Side-chain replacements in a minibinder against an Aeromicrobium DUF4180 protein

The target is a DUF4180 domain-containing protein from Aeromicrobium.

Target sequence: MTDEHVVTVYGTPVMVCAPDGLPLDTDGAATELVGEAIGQRAEIVVVPTERLTDDFFDLGTGTADVFAQKFGTYRMRLAVVGDIAQRVAGSDRLAEWVDASNRGQSLWFCPTFDDFQARLDRRRPTPPM

Starting binder sequence: SPNLTPSEREEERIKREFRKEIMKPVDKAYNIVMELVAILNELGGGKSPRIRRGLEILDRIVDGLLEFIDILFN

Co-folded model of the target and the binder:
Amino acid sequence: MTDEHVVTVYGTPVMVCAPDGLPLDTDGAATELVGEAIGQRAEIVVVPTERLTDDFFDLGTGTADVFAQKFGTYRMRLAVVGDIAQRVAGSDRLAEWVDASNRGQSLWFCPTFDDFQARLDRRRPTPPM
Amino acid sequence: SPNLTPSEREEERIKREFRKEIMKPVDKAYNIVMELVAILNELGGGKSPRIRRGLEILDRIVDGLLEFIDILFN
Repeated sequence: MTDEHVVTVYGTPVMVCAPDGLPLDTDGAATELVGEAIGQRAEIVVVPTERLTDDFFDLGTGTADVFAQKFGTYRMRLAVVGDIAQRVAGSDRLAEWVDASNRGQSLWFCPTFDDFQARLDRRRPTPPM
Repeated sequence: SPNLTPSEREEERIKREFRKEIMKPVDKAYNIVMELVAILNELGGGKSPRIRRGLEILDRIVDGLLEFIDILFN
């Protein structure tokens, strides 16, 4: 039994984690997730916010940094999908980090899977003229 | 996958378990490399030619680990 599935989104293989299950923002779970993504030839892993602990969104714990760094280590892009508006409203530090992350390519915060798909389409490389 | 035979599902399970077991020591090796990187950066980083060469070698070790994983998993 696996709690991940791989879909192709605008030509990009994406491994999508199920929203039900144990927290993924532990070191052991993050390592296993990255290994599966590599084995499935995924370029992006989608982690629903339901699979992340409160510590992830409390930047003082370091949990988010460690989790994101694991994906960067293995050159795997990460998208956190879910509604985090209340958390962002309660923390200027988190709001700034989310905004900065979203301006890059390696870590995105998207409110829905549809938003993730739309953003991936906008960020695809343009073929040469 | 719902389209897999029982034998194919067992093969996927074995591959998943194999990947989990490989990632454990790989992750430990990576952590050791990063400890060395941190020490070398404390000792002067790229300002010393010897330290800079050491950092370049550690970077190649990381590249080798990633290639190793790719070969074993794919």

All structures and outcomes here come from computed predictions, not from measurements of binding.

The first mutant changes the starting binder from R to E at position 16 and from K to M at position 20. Predicted affinity decreases sharply. Both positions lie in helix 1, where R16 forms salt bridges with the target's E4 and E36, and K20 rests against its E32. The mutant cannot be placed reliably on the target. Removing two positive charges and adding a negative one probably suits this acidic patch poorly, though the two effects cannot be separated. The starting design remains the current lead.

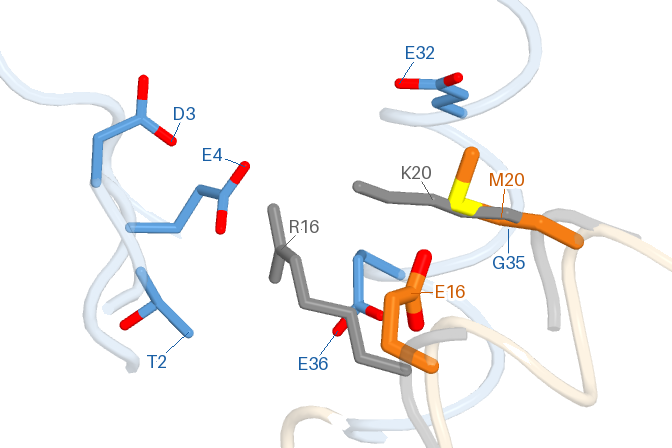
R to E at 16 and K to M at 20 are overlaid on the lead's pose, with old side chains gray, new ones orange and target residues, including E4, E32 and E36, blue. Each close-up shows one of several predicted models, with close polar atoms joined by dashes; some don't hold up in repeat predictions, and the text doesn't count them.

Next come D to Q at position 63 and F to S at position 73, both in helix 2. The result is a large decrease in predicted affinity. In the lead, D63 pairs with target R75, while F73 covers target G35, I38 and G39. Glutamine lacks the charge and serine lacks the broad nonpolar face, so either loss could explain why no convincing complex emerges.

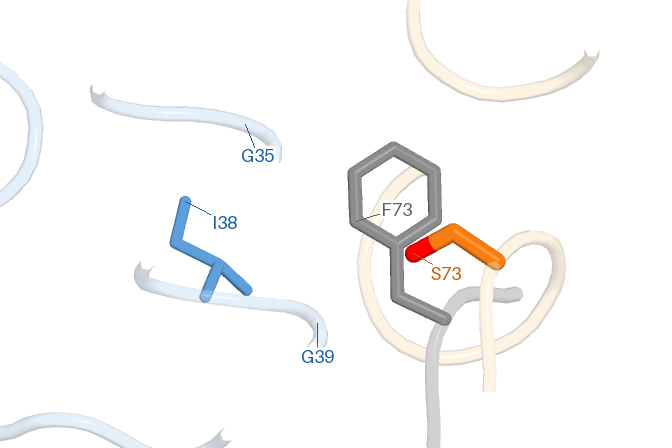
F to S at 73 is overlaid on the lead's pose beside target G35, I38 and G39.

With R to V at position 16 and N to S at position 74, predicted affinity falls steeply. Valine cannot reproduce the salt bridges of binder R16. N74, at the binder's tip, hydrogen-bonds to the target's R41 and the backbone of its I38, and the shorter serine may not reach them. The mutant's placement is too uncertain to show its contacts, and neither replacement can be blamed alone.

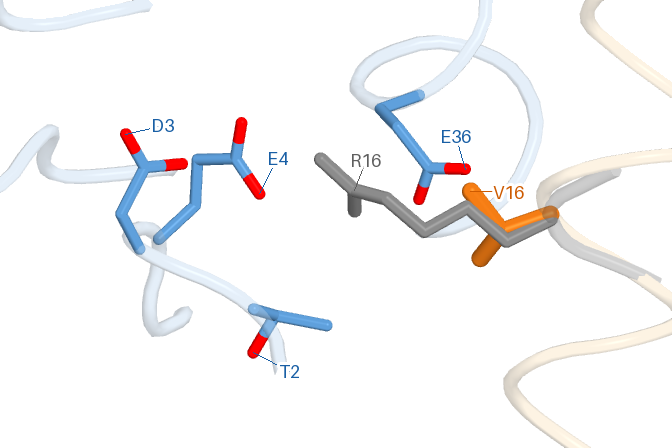
R to V at 16 is shown on the lead's pose with target T2, D3, E4 and E36.

Changing M to Q at position 23 decreases predicted affinity. The methionine extends from helix 1 to lie against target T31, G35 and Y74. Glutamine has a similar length but ends in a polar amide, which is probably more costly to bury there. The model finds no dependable binding arrangement for it.

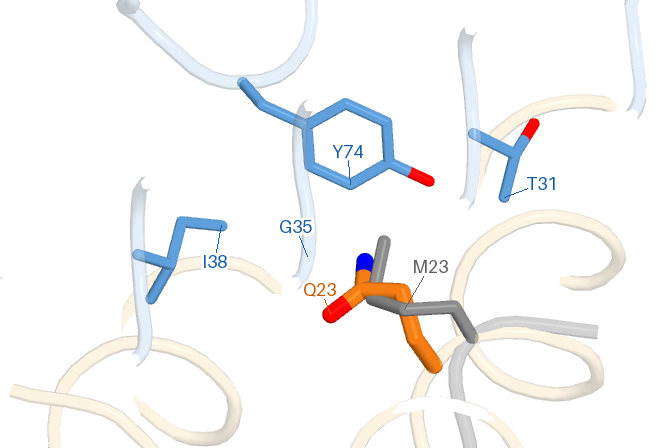
M to Q at 23 is overlaid on the lead's pose among target T31, G35, I38 and Y74.

A mutant with R to Y at position 19 has much lower predicted affinity. In the lead, R19 makes a salt bridge from helix 1 to target E36 and touches target G39. Tyrosine offers bulk without charge, and the mutant has no well-defined position on the target. This suggests that the arginine's charge or flexible reach matters.

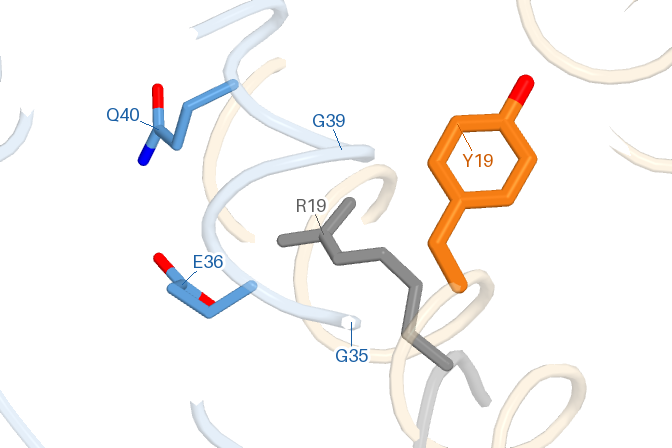
R to Y at 19 appears with target G35, E36, G39 and Q40.

Two helix 1 replacements follow, K to Y at position 20 and V to W at position 26. Together they greatly decrease predicted affinity. The lead's K20 lies against target E32, and its small V26 meets target Y74. The large rings might crowd these sites, or the lysine's charge might be missed. Without a trustworthy model of the complex, the cause stays open.

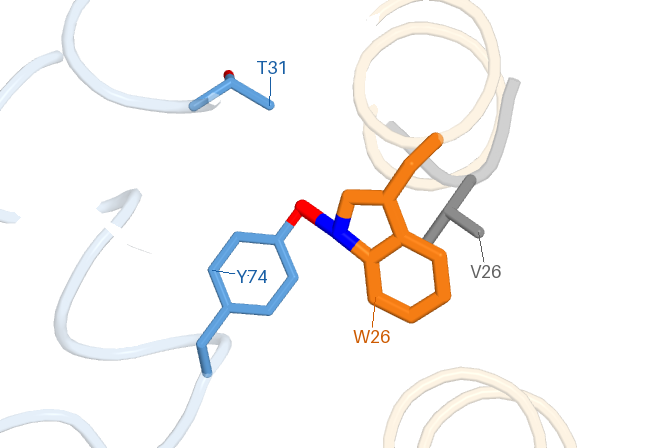
V to W at 26 is shown near target T31 and Y74.

Replacing M with Y at position 23 brings a large drop in predicted affinity. Methionine can bend to fit against target T31, G35 and Y74, whereas the tyrosine mutant yields no reliable fit. Taken with the glutamine result, this suggests that the site prefers a side chain that is both nonpolar and flexible.

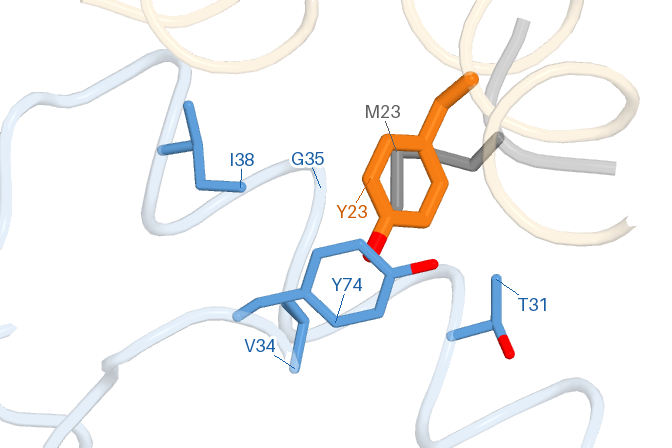
M to Y at 23 is laid onto the lead's pose near target T31, V34, G35, I38 and Y74.

The next mutant carries D to Q at position 63 alone. Predicted affinity again decreases sharply. A neutral amide cannot replace the aspartate's salt bridge to target R75, and the bound arrangement becomes uncertain, so negative charge appears useful here. This replacement could be enough to explain the earlier result with serine at binder position 73, leaving the serine's own effect unknown.

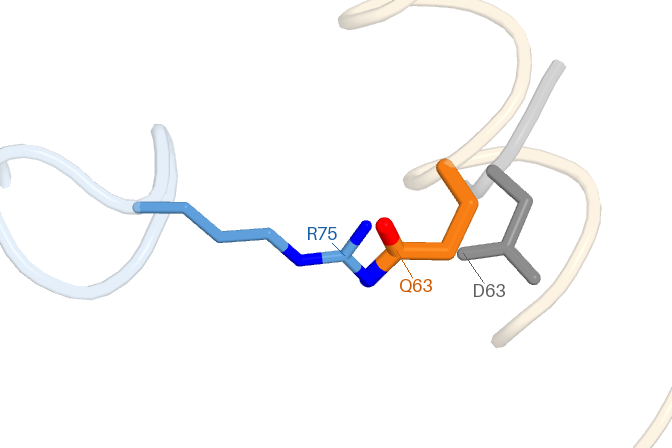
D to Q at 63 is overlaid on the lead's pose beside target R75.

With V to Q at position 62, predicted affinity increases greatly. Neither side chain makes a consistent contact with the target from this helix 2 position, so the contacts do not explain the gain. Glutamine generally suits a helix better than valine, which branches close to the backbone, but an effect on the binder's own structure is only a possibility. This mutant becomes the current lead.

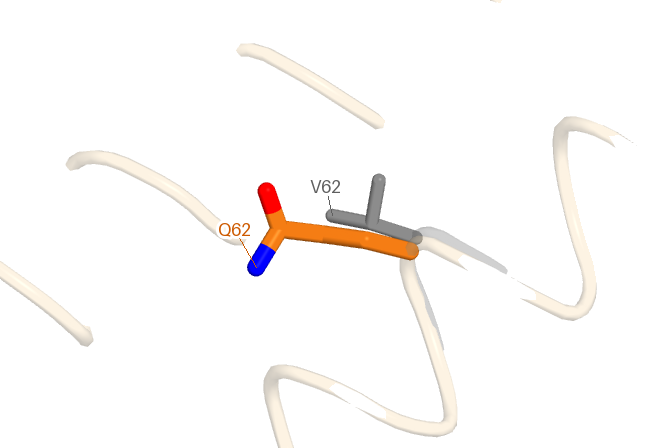
V to Q at 62 is shown with no target residue close enough to draw.

On that background, D to E at position 63 and I to L at position 69 increase predicted affinity. The partners stay the same: binder E63 forms the salt bridge to target R75, and binder L69 sits against target I38 and Y74. Both replacements preserve the chemistry while adjusting the geometry, so a longer acid or a differently branched hydrocarbon may fit better. Neither can take the credit alone, and both join Q62 in the current lead.

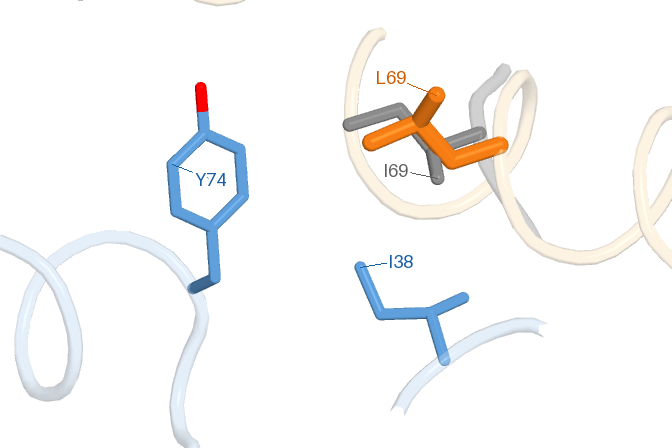
I to L at 69 appears beside target I38 and Y74.

Changing L to N at position 66 lowers predicted affinity. The leucine in helix 2 presses against target Y74 and R75, while the smaller, polar asparagine only grazes them. Binder D59 gains a salt bridge to target R75, but this apparently does not make up for the lost packing.

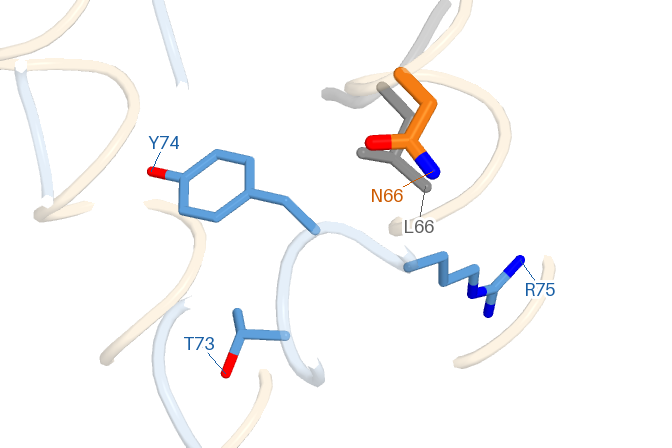
L to N at 66 is shown with target T73, Y74 and R75.

For F to L at position 73, predicted affinity is essentially unchanged. Leucine keeps the contacts with target G35 and I38 but gives up G39. Meanwhile, binder R19 gains packing against target E36 and a hydrogen bond to the backbone of target G39. A smaller hydrophobic side chain seems adequate, perhaps helped by that adjustment. The current lead keeps F73.

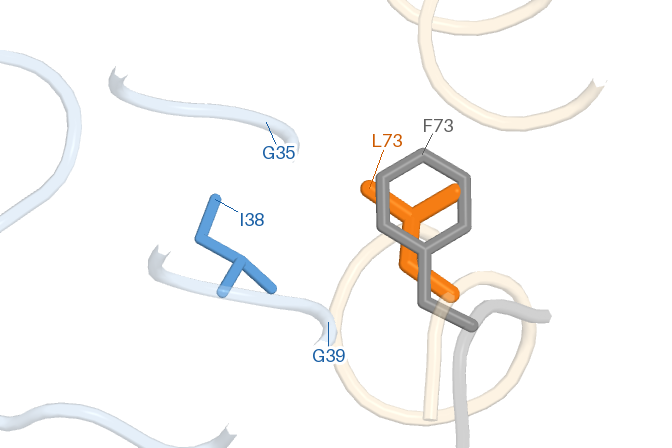
F to L at 73 appears with target G35, I38 and G39.

Another mutant changes L to K at position 66, and predicted affinity decreases. The lysine contacts target I38 in place of Y74 and R75, and binder E63 loses its salt bridge to that arginine. A positive charge near target R75 may be unwelcome, adding to the cost of losing the leucine's packing.

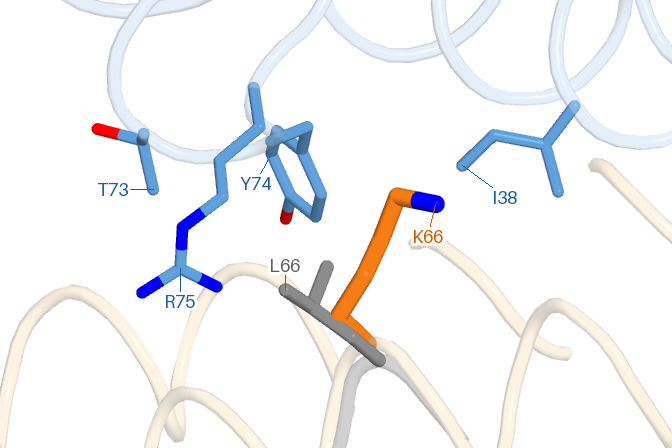
L to K at 66 is shown among target I38, T73, Y74 and R75.

Replacing L with T at position 66 also decreases predicted affinity. The short threonine has no lasting contact with the target, and the bridge from binder E63 to target R75 again disappears. Asparagine, lysine and threonine all weaken or lose this position's contact with target Y74 and R75, which suggests that leucine's nonpolar bulk is what the site favors.

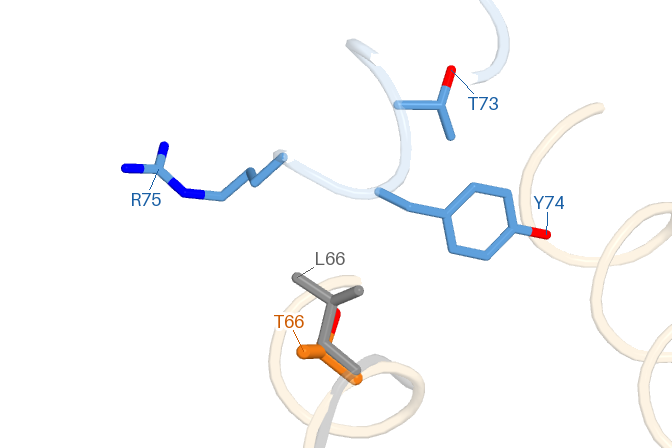
L to T at 66 appears near target T73, Y74 and R75.

With F to N at position 73, the decrease in predicted affinity is large. Asparagine touches only target G39, losing G35 and I38, and the neighboring binder N74 no longer rests against target R41. Leucine keeps exactly the contacts that asparagine loses at position 73, and it is tolerated. Nonpolar coverage of target G35 and I38 therefore looks like this position's main contribution.

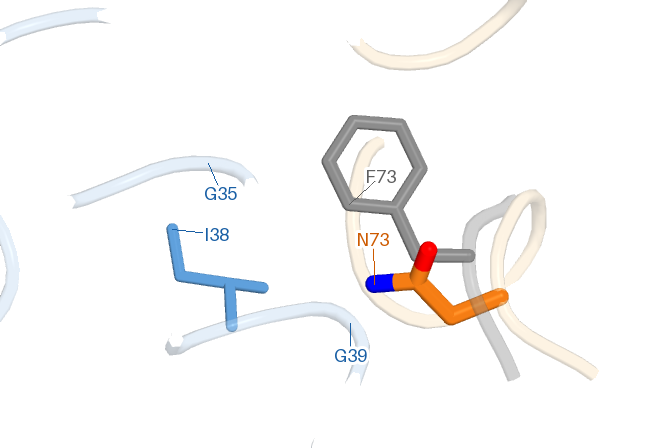
F to N at 73 is shown beside target G35, I38 and G39.

Changing L to E at position 69 sends predicted affinity far below that of the current lead. The leucine sits against target I38 and Y74, and with glutamate the model cannot settle on a bound structure. Isoleucine and leucine both fit here, so the likely problem is the cost of stripping water from a charged group to place it against a hydrophobic surface.

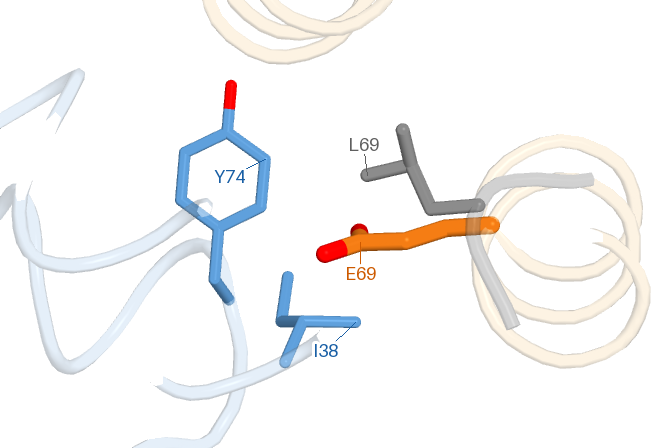
L to E at 69 is overlaid on the lead's pose next to target I38 and Y74.

The next mutant combines R to V at position 16 with R to K at position 19. Predicted affinity decreases steeply. In the lead, both arginines pair with target E36, and R16 also reaches target E4. Lysine retains a positive charge, yet the mutant has no credible placement. Both mutants containing V16 fare badly, but each carries a second replacement, so neither isolates the valine's effect.

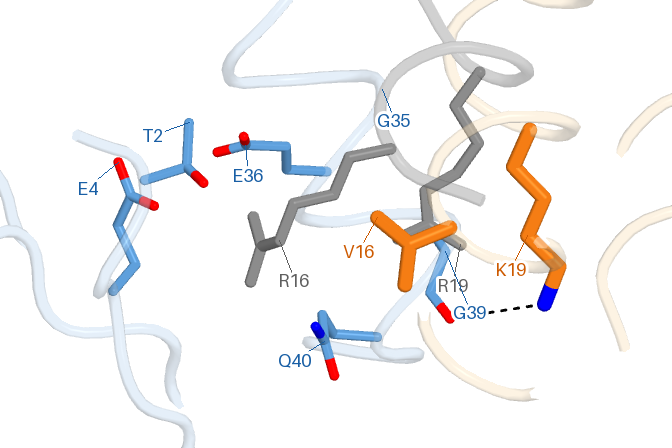
R to V at 16 and R to K at 19 appear with target residues including E4, E36 and G39.

On its own, R to V at position 19 causes a large decrease in predicted affinity. Valine contacts target I38 and G39 but cannot form the salt bridge to E36, and the binder shifts. Binder R16 loses its bridge to target E4 and meets Q40. Binder K20 leaves target E32 to pair with E36, and binder M23 trades target T31 for V34. Together with the tyrosine result, this suggests that R19 helps hold helix 1 in register.

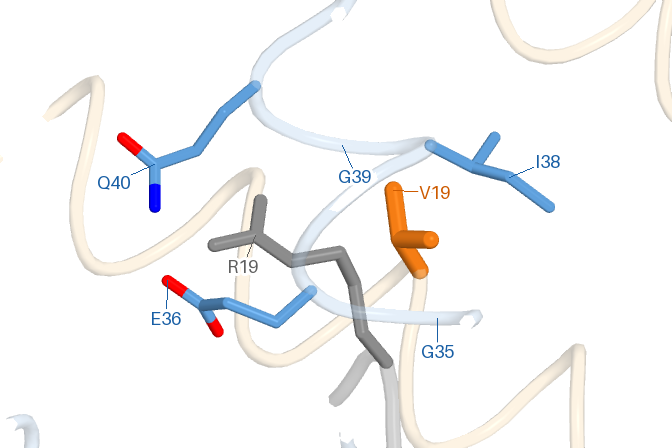
R to V at 19 is shown with target G35, E36, I38, G39 and Q40.

Replacing Y with M at position 30 increases predicted affinity. Both side chains reach from helix 1 to target T73 and Y74, so the changes in contact lie elsewhere. Binder M34 now touches target T73, binder Q62 hydrogen-bonds to that threonine's backbone, and binder D59 forms a salt bridge with target R75. Binder N74 loses its hydrogen bond to target R41. The slimmer, more flexible methionine may let its neighbors settle closer to the target. This mutant becomes the current lead.

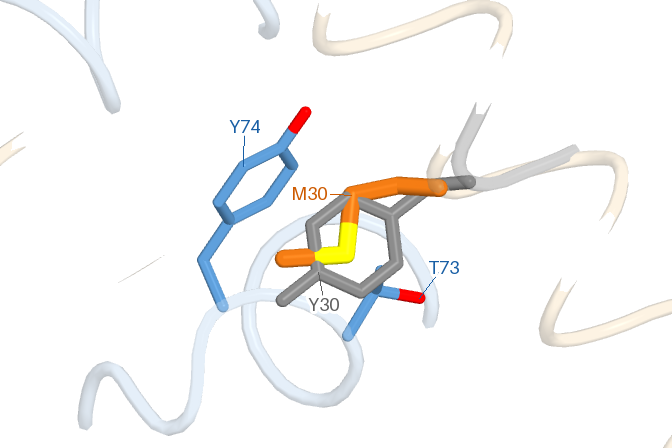
Y to M at 30 appears beside target T73 and Y74.

The best design overall carries Y to M at position 30, V to Q at position 62, D to E at position 63 and I to L at position 69. Its predicted affinity is far higher than that of the starting design, and its interface is modelled with confidence.

Final binder sequence: SPNLTPSEREEERIKREFRKEIMKPVDKAMNIVMELVAILNELGGGKSPRIRRGLEILDRIQEGLLEFLDILFN

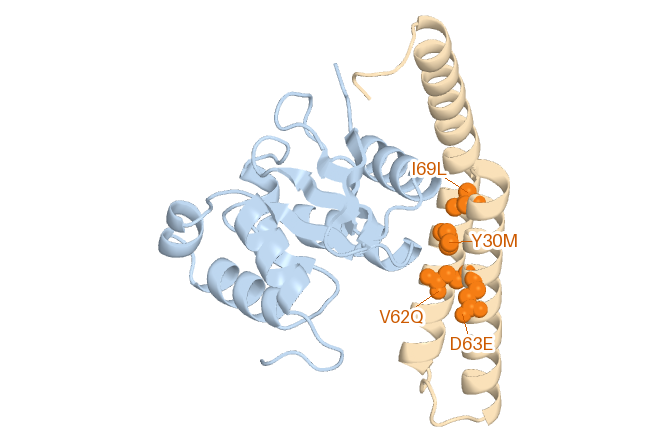
The whole final complex has the target in pale blue and the binder in pale orange, with side chains that differ from the start as orange spheres.

The predictions favor a binder that covers the target's G35, I38, T73 and Y74 with well-fitted nonpolar side chains. On binder helix 1, methionine is preferred to tyrosine at both 23 and 30, and to glutamine at 23. On helix 2, the favored choices are leucine at 66, an aliphatic residue such as leucine at 69, and phenylalanine or leucine at 73. The polar or charged replacements tried at these three positions all lower predicted affinity.

Around that core, the predictions favor complementary charges. Binder arginines at 16 and 19 face the acidic patch around target E36, with the clearest evidence for 19. An acid at binder position 63 pairs with target R75, joined by binder D59. Glutamine is strongly preferred to valine at binder position 62 and hydrogen-bonds to target T73 and R75 in the final model, although its benefit first appears without such contacts. Further salt bridges link binder D27 to target K70 and binder D70 to target R41, but no mutant tests them. The changes to avoid, by these predictions, are removing the charges that face target E36 and R75, putting a rigid ring at binder position 23, and making the nonpolar core polar.